Interviewer: A tryptophan stands out amid the arginines and lysines of this site, on a Clostridium protein of the 2',5' RNA ligase family.

The target sequence is: MDRYVLVCLIEGKAEKFHDGLVSSVCQKFNKRRQKLPAHITLKAPFETDKISEMERVLEDFTAKRIKTPIKVSGFGKFRRDVIYMDVEVSQEAKEVHDELIEELIKIPWIEFKSNEGKDKVFHCTIVSRRIQDKFKEIWDYVNEHTYVFKLYFDNLSLYKWKDNTWVLYRKFKFREQ

The starting minibinder is: MVEILLDDLEFADFNALTEEQYQAFIKLREKLEDGVFDFTKEELDGFIDLYESQIFGNKDNLKELV

Structure prediction before any mutation:
């Protein structure tokens, strides 16, 4: 059994902004980074010895569809535990995402919990490790920054857990147009 | 082992947690972060229930820690 996670990678200028802000927060407040690069989680971690079944689904899914618009701007939070870059998905991106969930649910060994389906809050985490003690200070600092990135839901990327970290296993790209 | 459990907690849906579940989540995270594995039976049962309902991970990794 190996452990995997499915994400959409945030790349380019948005990735660089994210990395800079994460580094700044972690250095200023002595906090730890997440082990994944800038991303939107599509399927929370799962264990399988049948990853080829997931790979087939993702390959077929992306081969038939074009990339769809998303907008990343502003910040949000989950309680006092996560601060994130807010992700606004276009209607087209939402439809593709929900179709992906429908295809993933068909995989016999996959388990979906109530909160990772079509009702998820799309987000790209800035910081989440041990931040409760300084949450207001971190939140205020993060909100001194402004940004807007117009991007695409353009990839489905599998990461594999290896040596206590996440390593890119396989990336599937949607068609350009 | 402990790094897998801590990583599992990063994917929890905090908005869906009941207040009771959230208090259990905080307690589990603190114990794991501090390397404290002296769970009472009641604590362990509560943490397993949390894994089954709201945490995306293998609860057997938690059982092996005890």
């Amino acid at each position: 059994m190996d452990r995997y996670v499915l994400v959409c990678l945030i790349e380019g200028k948005a990735e660089k902004f994210h990395d800079g802000l994460v580094s700044s927060v972690c250095q200023k407040f002595n906090k730890r980074r997440q082990k994944l690069p800038a991303h939107i989680t599509l399927k929370a971690p799962f264990e399988t010895d049948k990853i080829s079944e997931m790979e087939r689904v993702l390959e077929d899914f992306t081969a038939k569809r074009i990339k769809t618009p998303i907008k990343v701007s502003g910040f949000g939070k989950f309680r006092r535990d996560v601060i994130y870059m807010d992700v606004e998905v276009s209607q087209e991106a939402k439809e593709v995402h929900d179709e992906l969930i429908e295809e993933l649910i068909k995989i016999p060994w996959i388990e979906f919990k109530s909160n990772e389906g079509k009702d998820k809050v799309f987000h790209c985490t800035i910081v989440s490790r041990r931040i409760q003690d300084k949450f207001k200070e971190i939140w205020d600092y993060v909100n001194e920054h402004t940004y807007v990135f117009k991007l695409y839901f353009d990839n489905l990327s599998l990461y594999k857990w290896k040596d206590n970290t996440w390593v890119l296993y396989r990336k599937f790209k949607f068609r350009e147009q | 082992m402990v790094e897998i459990l801590l990583d599992d907690l990063e994917f929890a849906d905090f908005n869906a947690l009941t207040e009771e579940q959230y208090q259990a989540f905080i307690k589990l995270r603190e114990k794991l972060e501090d390397g404290v594995f002296d769970f009472t039976k009641e604590e362990l049962d509560g943490f397993i229930d949390l894994y089954e309902s709201q945490i995306f991970g293998n609860k057997d990794n938690l059982k092996e820690l005890v």

How do they meet?

Designer: That tryptophan, the target's W166, hydrogen-bonds to D7 in the binder's first helix. Every structure and binding change here comes from a computer's assessment of predicted interfaces, not from measurement.

Interviewer: The first round is F11->N, in that helix, where the phenylalanine rests against the target's V5, L36, T41 and P45. Is the binder predicted to bind more or less avidly?

Designer: Less avidly, by prediction. Asparagine keeps only the P45 contact. A small polar amide probably cannot cover this largely nonpolar patch as the ring does.

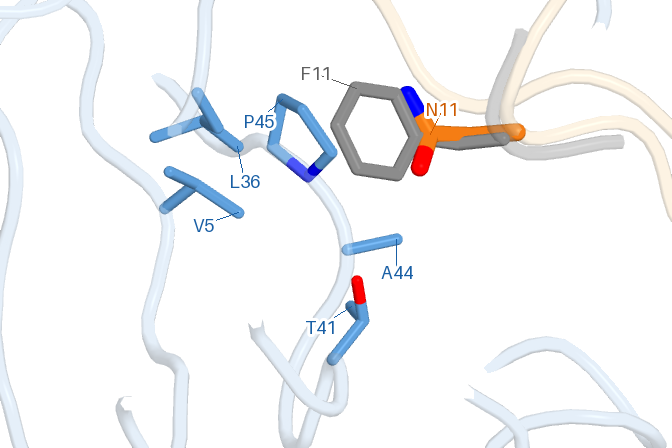
F11->N beside target V5, L36, T41, A44 and P45, with the old side chain gray, the new one orange and target residues blue. In every panel, a dashed line is a polar contact in that particular model; some don't hold up in repeat predictions, and the text doesn't count them.

Interviewer: What happens with Y22->Q and S53->W? The tyrosine, in helix 2, lies against target R79 and D81 and hydrogen-bonds to D81 and Q132. The serine, in helix 3, grazes target K113.

Designer: Predicted binding deteriorates sharply, and no reliable bound arrangement emerges. Losing the tyrosine's contacts or adding a bulky tryptophan could each be responsible.

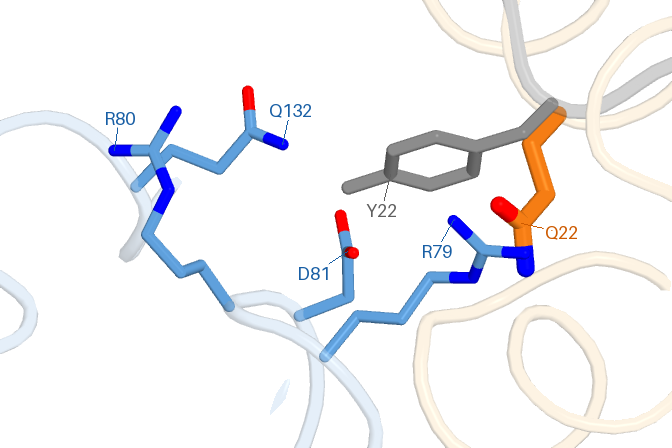
Y22->Q, overlaid on the earlier design's pose, with target R79, R80, D81 and Q132.

Interviewer: Do E10->D and N15->E weaken predicted binding? In helix 1, E10 hydrogen-bonds to target Q34 and forms a salt bridge with R129, while loop residue N15 brushes target F78.

Designer: No, modelled binding looks unaffected, and the starting design stays. D10 keeps the salt bridge, touches Q34 and hydrogen-bonds to target S128. E15 meets F78 and bonds to the target's R79 backbone. A shorter acid seems tolerable at position 10, at least in this pairing.

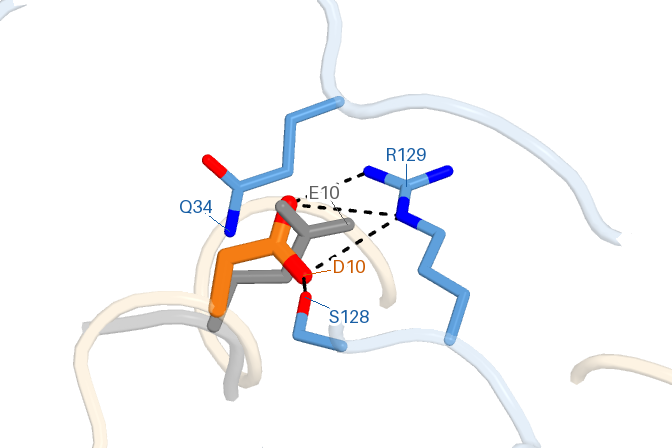
E10->D with target Q34, S128 and R129.

Interviewer: N61->D changes a helix 4 residue in marginal contact with target E47. Is it expected to be affinity-enhancing, affinity-reducing or neutral?

Designer: Affinity-reducing, in the prediction. D61 has no lasting contact, binder N58 loses its hydrogen bond to E47, and binder I4 leaves target R3. Repulsion between the new acid and E47 is a plausible cause.

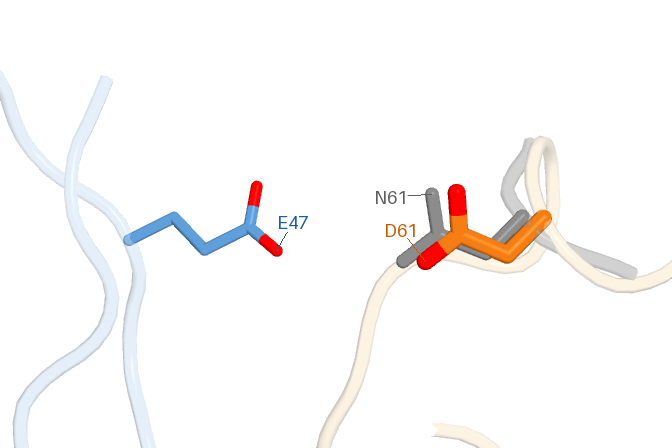
N61->D with target E47.

Interviewer: Might E33->R with Y51->R be expected to bind more poorly? E33, in helix 2, forms a salt bridge with target R130, and Y51, in helix 3, skims target K113.

Designer: Yes, far poorer binding is expected, with no dependable placement of the binder. An arginine facing R130 would presumably turn attraction into repulsion, though the tyrosine's replacement may contribute.

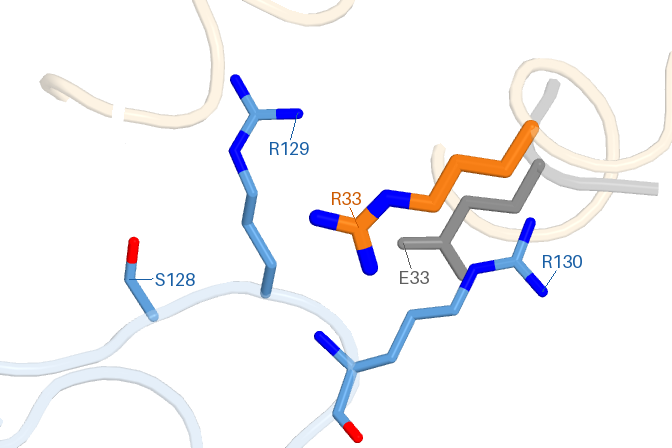
E33->R with target S128, R129 and R130.

Interviewer: Do E3->H, F11->D and F56->Y push modelled affinity up or down? E3, in helix 1, pairs with target K35 and touches N164. F11 covers the nonpolar patch, and loop residue F56 lies against target A44, K113 and E116.

Designer: Far down, as computed, and the complex is too uncertain to describe. A charge on the nonpolar patch is probably costly, in keeping with the asparagine result, but these mutations cannot be judged separately.

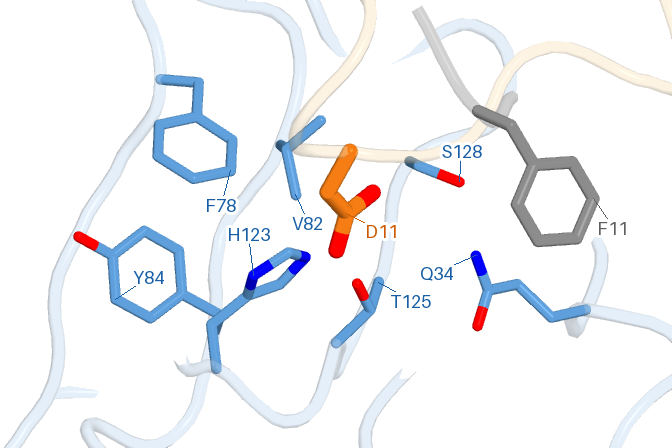
F11->D, overlaid on the earlier design's pose, with target Q34, F78, V82, Y84, H123, T125 and S128.

Interviewer: Take the loop mutations F14->Q, A16->L and N58->Y. F14 nestles among target F78, R79, D81 and V82, A16 touches target N115, and N58 hydrogen-bonds to target E47. Is computed binding more or less avid?

Designer: Much less avid, the prediction suggests, and it offers no trustworthy structure. Removing the ring from F78 and V82 may sacrifice hydrophobic contact, although either accompanying mutation could also hurt.

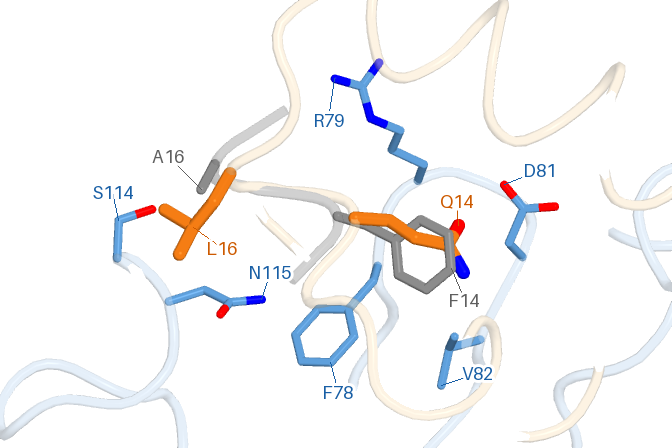
F14->Q and A16->L with target F78, R79, D81, V82, S114 and N115.

Interviewer: What happens when the binder carries R29->Q and G57->K? R29, in helix 2, forms a salt bridge with target D81, while the loop glycine has no regular partner.

Designer: Binding probably improves, according to the computation, making this the best design so far. Q29 hydrogen-bonds to target Q132 and the backbone of S128 and R130. K57 lies against target E47 and forms a salt bridge with E111. Elsewhere, binder F11 gains a backbone bond to target K113, while binder L17 and E19 lose their links to R79. A neutral amide may sit more easily beside R130, and lysine should suit the acidic pair, but the credit is shared.

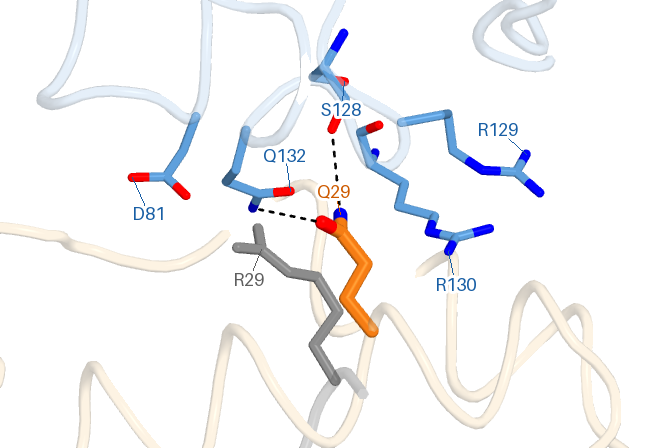
R29->Q with target D81, S128, R129, R130 and Q132.

Interviewer: On that design, does K57->Q, replacing the lysine beside target E47 and E111, weaken predicted binding?

Designer: Yes, greatly, in the model. Glutamine loses the E111 salt bridge and hardly reaches E47, and a bridge from binder E30 to target R130 also goes. This lone mutation suggests that the positive charge matters, and K57 stays.

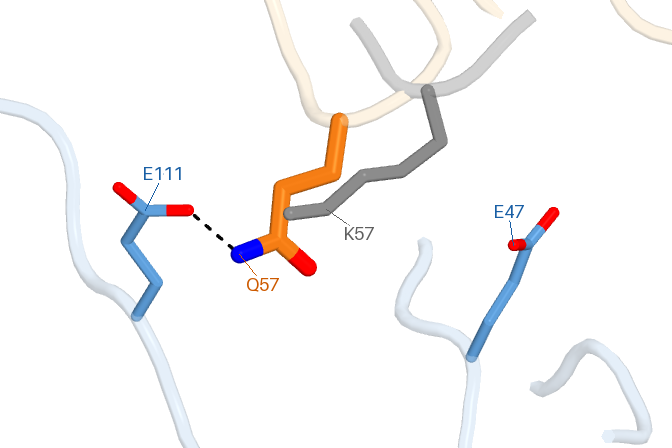
K57->Q with target E47 and E111.

Interviewer: How would you classify E3->W with E30->W? Here E3 pairs with target K35 and touches W161 and N164, while E30, in helix 2, pairs with target R130.

Designer: Strongly affinity-reducing, by prediction, with no convincing way for the proteins to fit together. Both mutations exchange an acid facing a positive residue for a large neutral ring, so lost attraction or crowding could explain it.

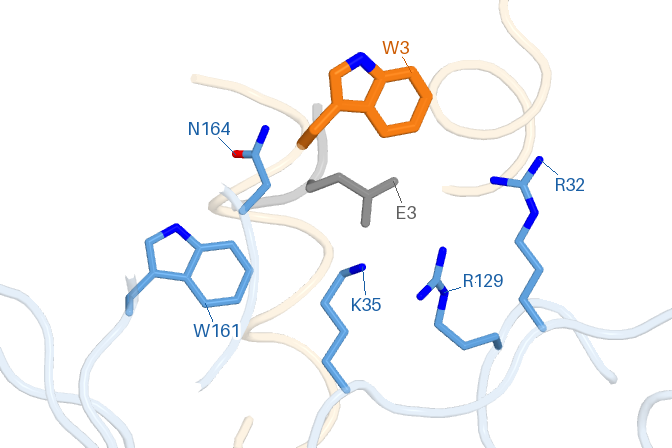
E3->W, overlaid on the earlier design's pose, with target R32, K35, R129, W161 and N164.

Interviewer: Might M1->S, I26->L and V66->A be expected to give poorer binding? M1 just reaches target N164, I26 in helix 2 grazes target D81 and Q132, and the terminal V66 has no consistent contact.

Designer: No, better binding is expected, and all three carry forward. S1 hydrogen-bonds to N164, L26 settles against Q132, and A66 still has no stable partner. Binder I55 also gains contact with target E111. The new hydrogen bond or leucine's different branching may help, but neither is isolated.

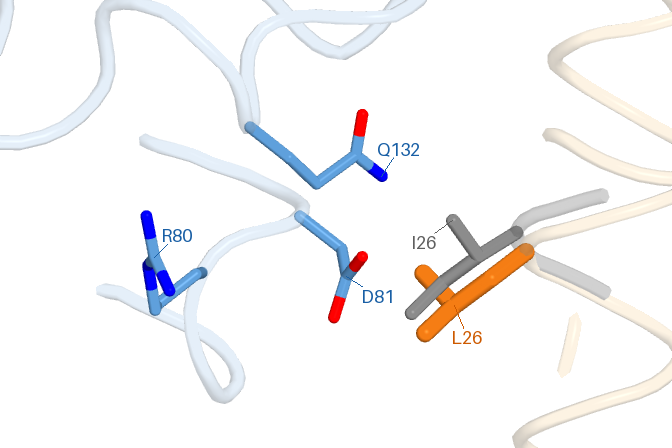
I26->L with target R80, D81 and Q132.

Interviewer: I'd welcome your opinion on D8->N with E10->W, both in helix 1. D8 forms a salt bridge with target R3. E10 forms one with target R129 and hydrogen-bonds to Q34 and S128. Up or down?

Designer: Predicted affinity goes a long way down. N8 holds R3 by a hydrogen bond, and W10 spreads over target R32, R33, Q34, T125, S128 and R129. Both salt bridges vanish, and broader contact apparently cannot replace charge pairing on such a positive surface.

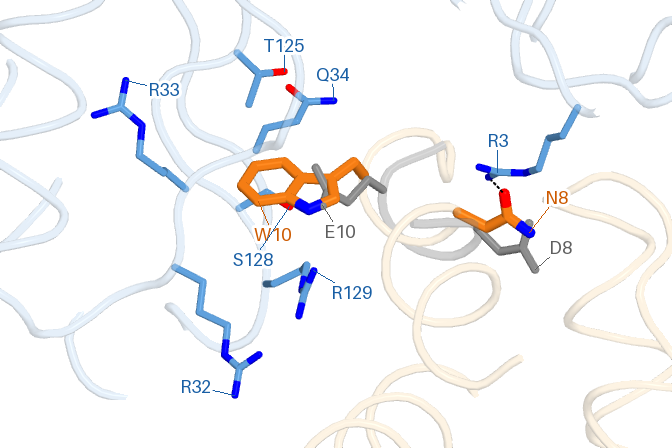
E10->W and D8->N with target R3, R32, R33, Q34, T125, S128 and R129.

Interviewer: After D13->P, at a loop position resting on target N115, is the binder predicted to bind more or less avidly?

Designer: Far less avidly, it seems from the model. Proline touches target S114 instead, binder F11 loses its backbone bond to K113, and binder E10 loses its bond to S128. Proline restricts the backbone and has no amide hydrogen, so it may distort the loop and shift its neighbours.

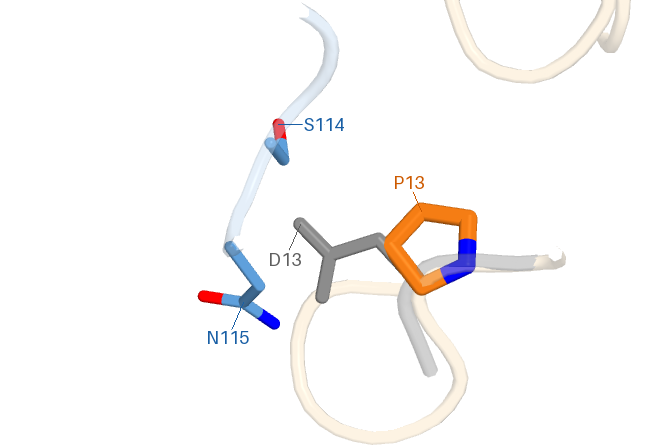
D13->P with target S114 and N115.

Interviewer: What happens with E3->A alone? In the best design so far, E3 forms salt bridges with target K35 and R129 and touches N164.

Designer: Computed binding deteriorates steeply. Alanine retains only the N164 contact, and binder E10 and F11 lose their bonds to target S128 and K113, respectively. The acid probably anchors this end of the helix, which also fits the variants carrying histidine or tryptophan here.

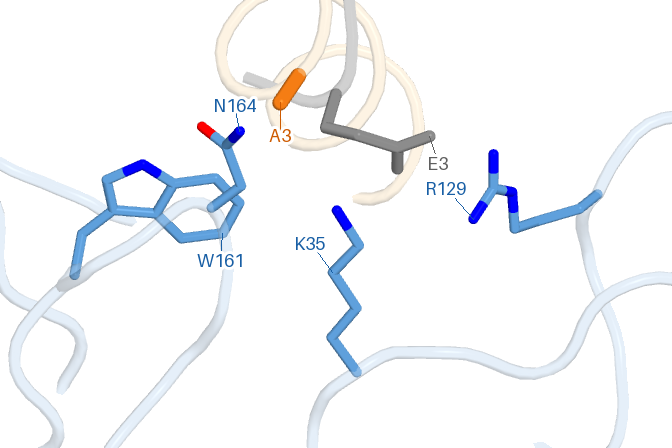
E3->A with target K35, R129, W161 and N164.

Interviewer: Does A12->L weaken modelled binding? This loop alanine only brushes target K113.

Designer: No, it is predicted to strengthen it, so the leucine is kept. L12 itself still just brushes K113, so its own contacts don't explain the gain. Elsewhere, binder E3 and E19 gain salt bridges with target R32 and R79, respectively, and binder F11 gains contact with L36, while binder F14 lets go of R79.

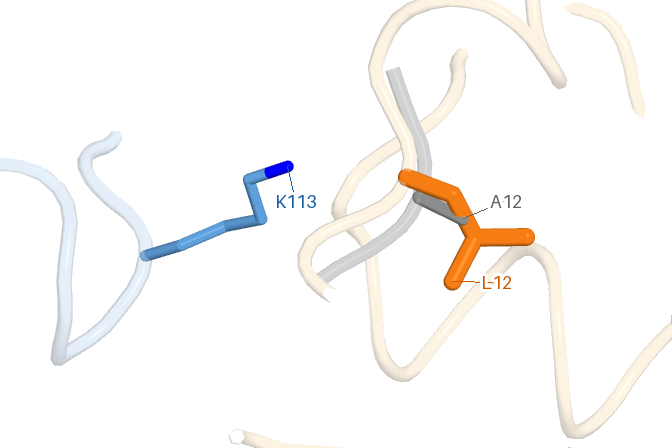
A12->L with target K113.

Interviewer: Might the variant with L6->S, Q29->T and E33->N be expected to bind more poorly? L6, in helix 1, leans on target R129. Q29 bonds to target Q132 and the S128 backbone, and E33 pairs with target R129 while touching R130.

Designer: Yes, much poorer binding is expected, and the binder's position becomes uncertain. All three alter contacts with the same target loop, so lost packing, shorter reach and lost charge may each contribute.

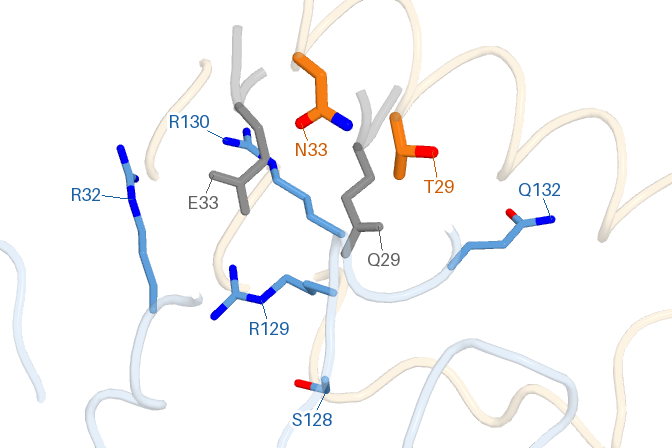
E33->N and Q29->T with target R32, S128, R129, R130 and Q132.

Interviewer: Which design is best overall?

Designer: The one combining M1->S, A12->L, I26->L, R29->Q, G57->K and V66->A. It is predicted to bind far better than the start, with a confidently modelled interface.

Its sequence is: SVEILLDDLEFLDFNALTEEQYQAFLKLQEKLEDGVFDFTKEELDGFIDLYESQIFKNKDNLKELA

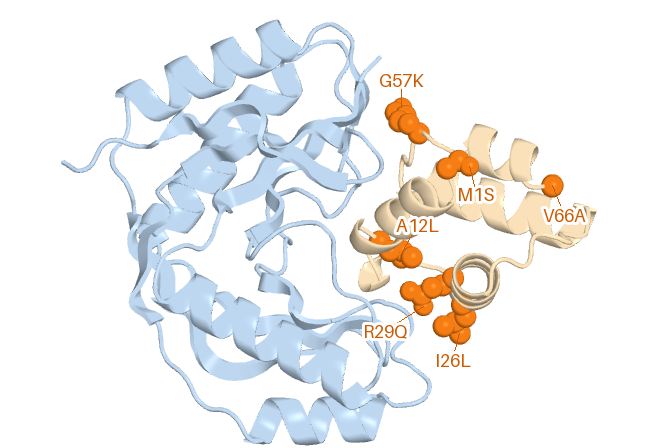
The whole final complex, with the target pale blue, the binder pale orange and side chains that differ from the start as orange spheres.

Interviewer: What does this target want from a binder?

Designer: The predictions favor acids facing its positive residues: binder E3 at target R32 and K35, D7 and D8 at target R3, and E10, E30, E33 and D34 along target R129 and R130. The target's E47 and E111 call for the opposite charge, supplied by binder K57.

They also favor aromatic rings, with binder F11 on the patch around target V5, L36 and P45, F14 against target F78 and V82, and Y22 beside target R79 and D81. Single mutations support E3, F11, D13, K57 and, less explicably, L12. The case for F14, Y22, L26 and the hydrogen-bonding amide of Q29 rests on contacts and combined mutations.

The predictions argue against a small polar residue at binder position 11, proline at 13, an acid at 61, and giving up the salt bridges at 3 or 57. Trading interface acids for bulky rings also fares badly, even where the ring touches more of the target.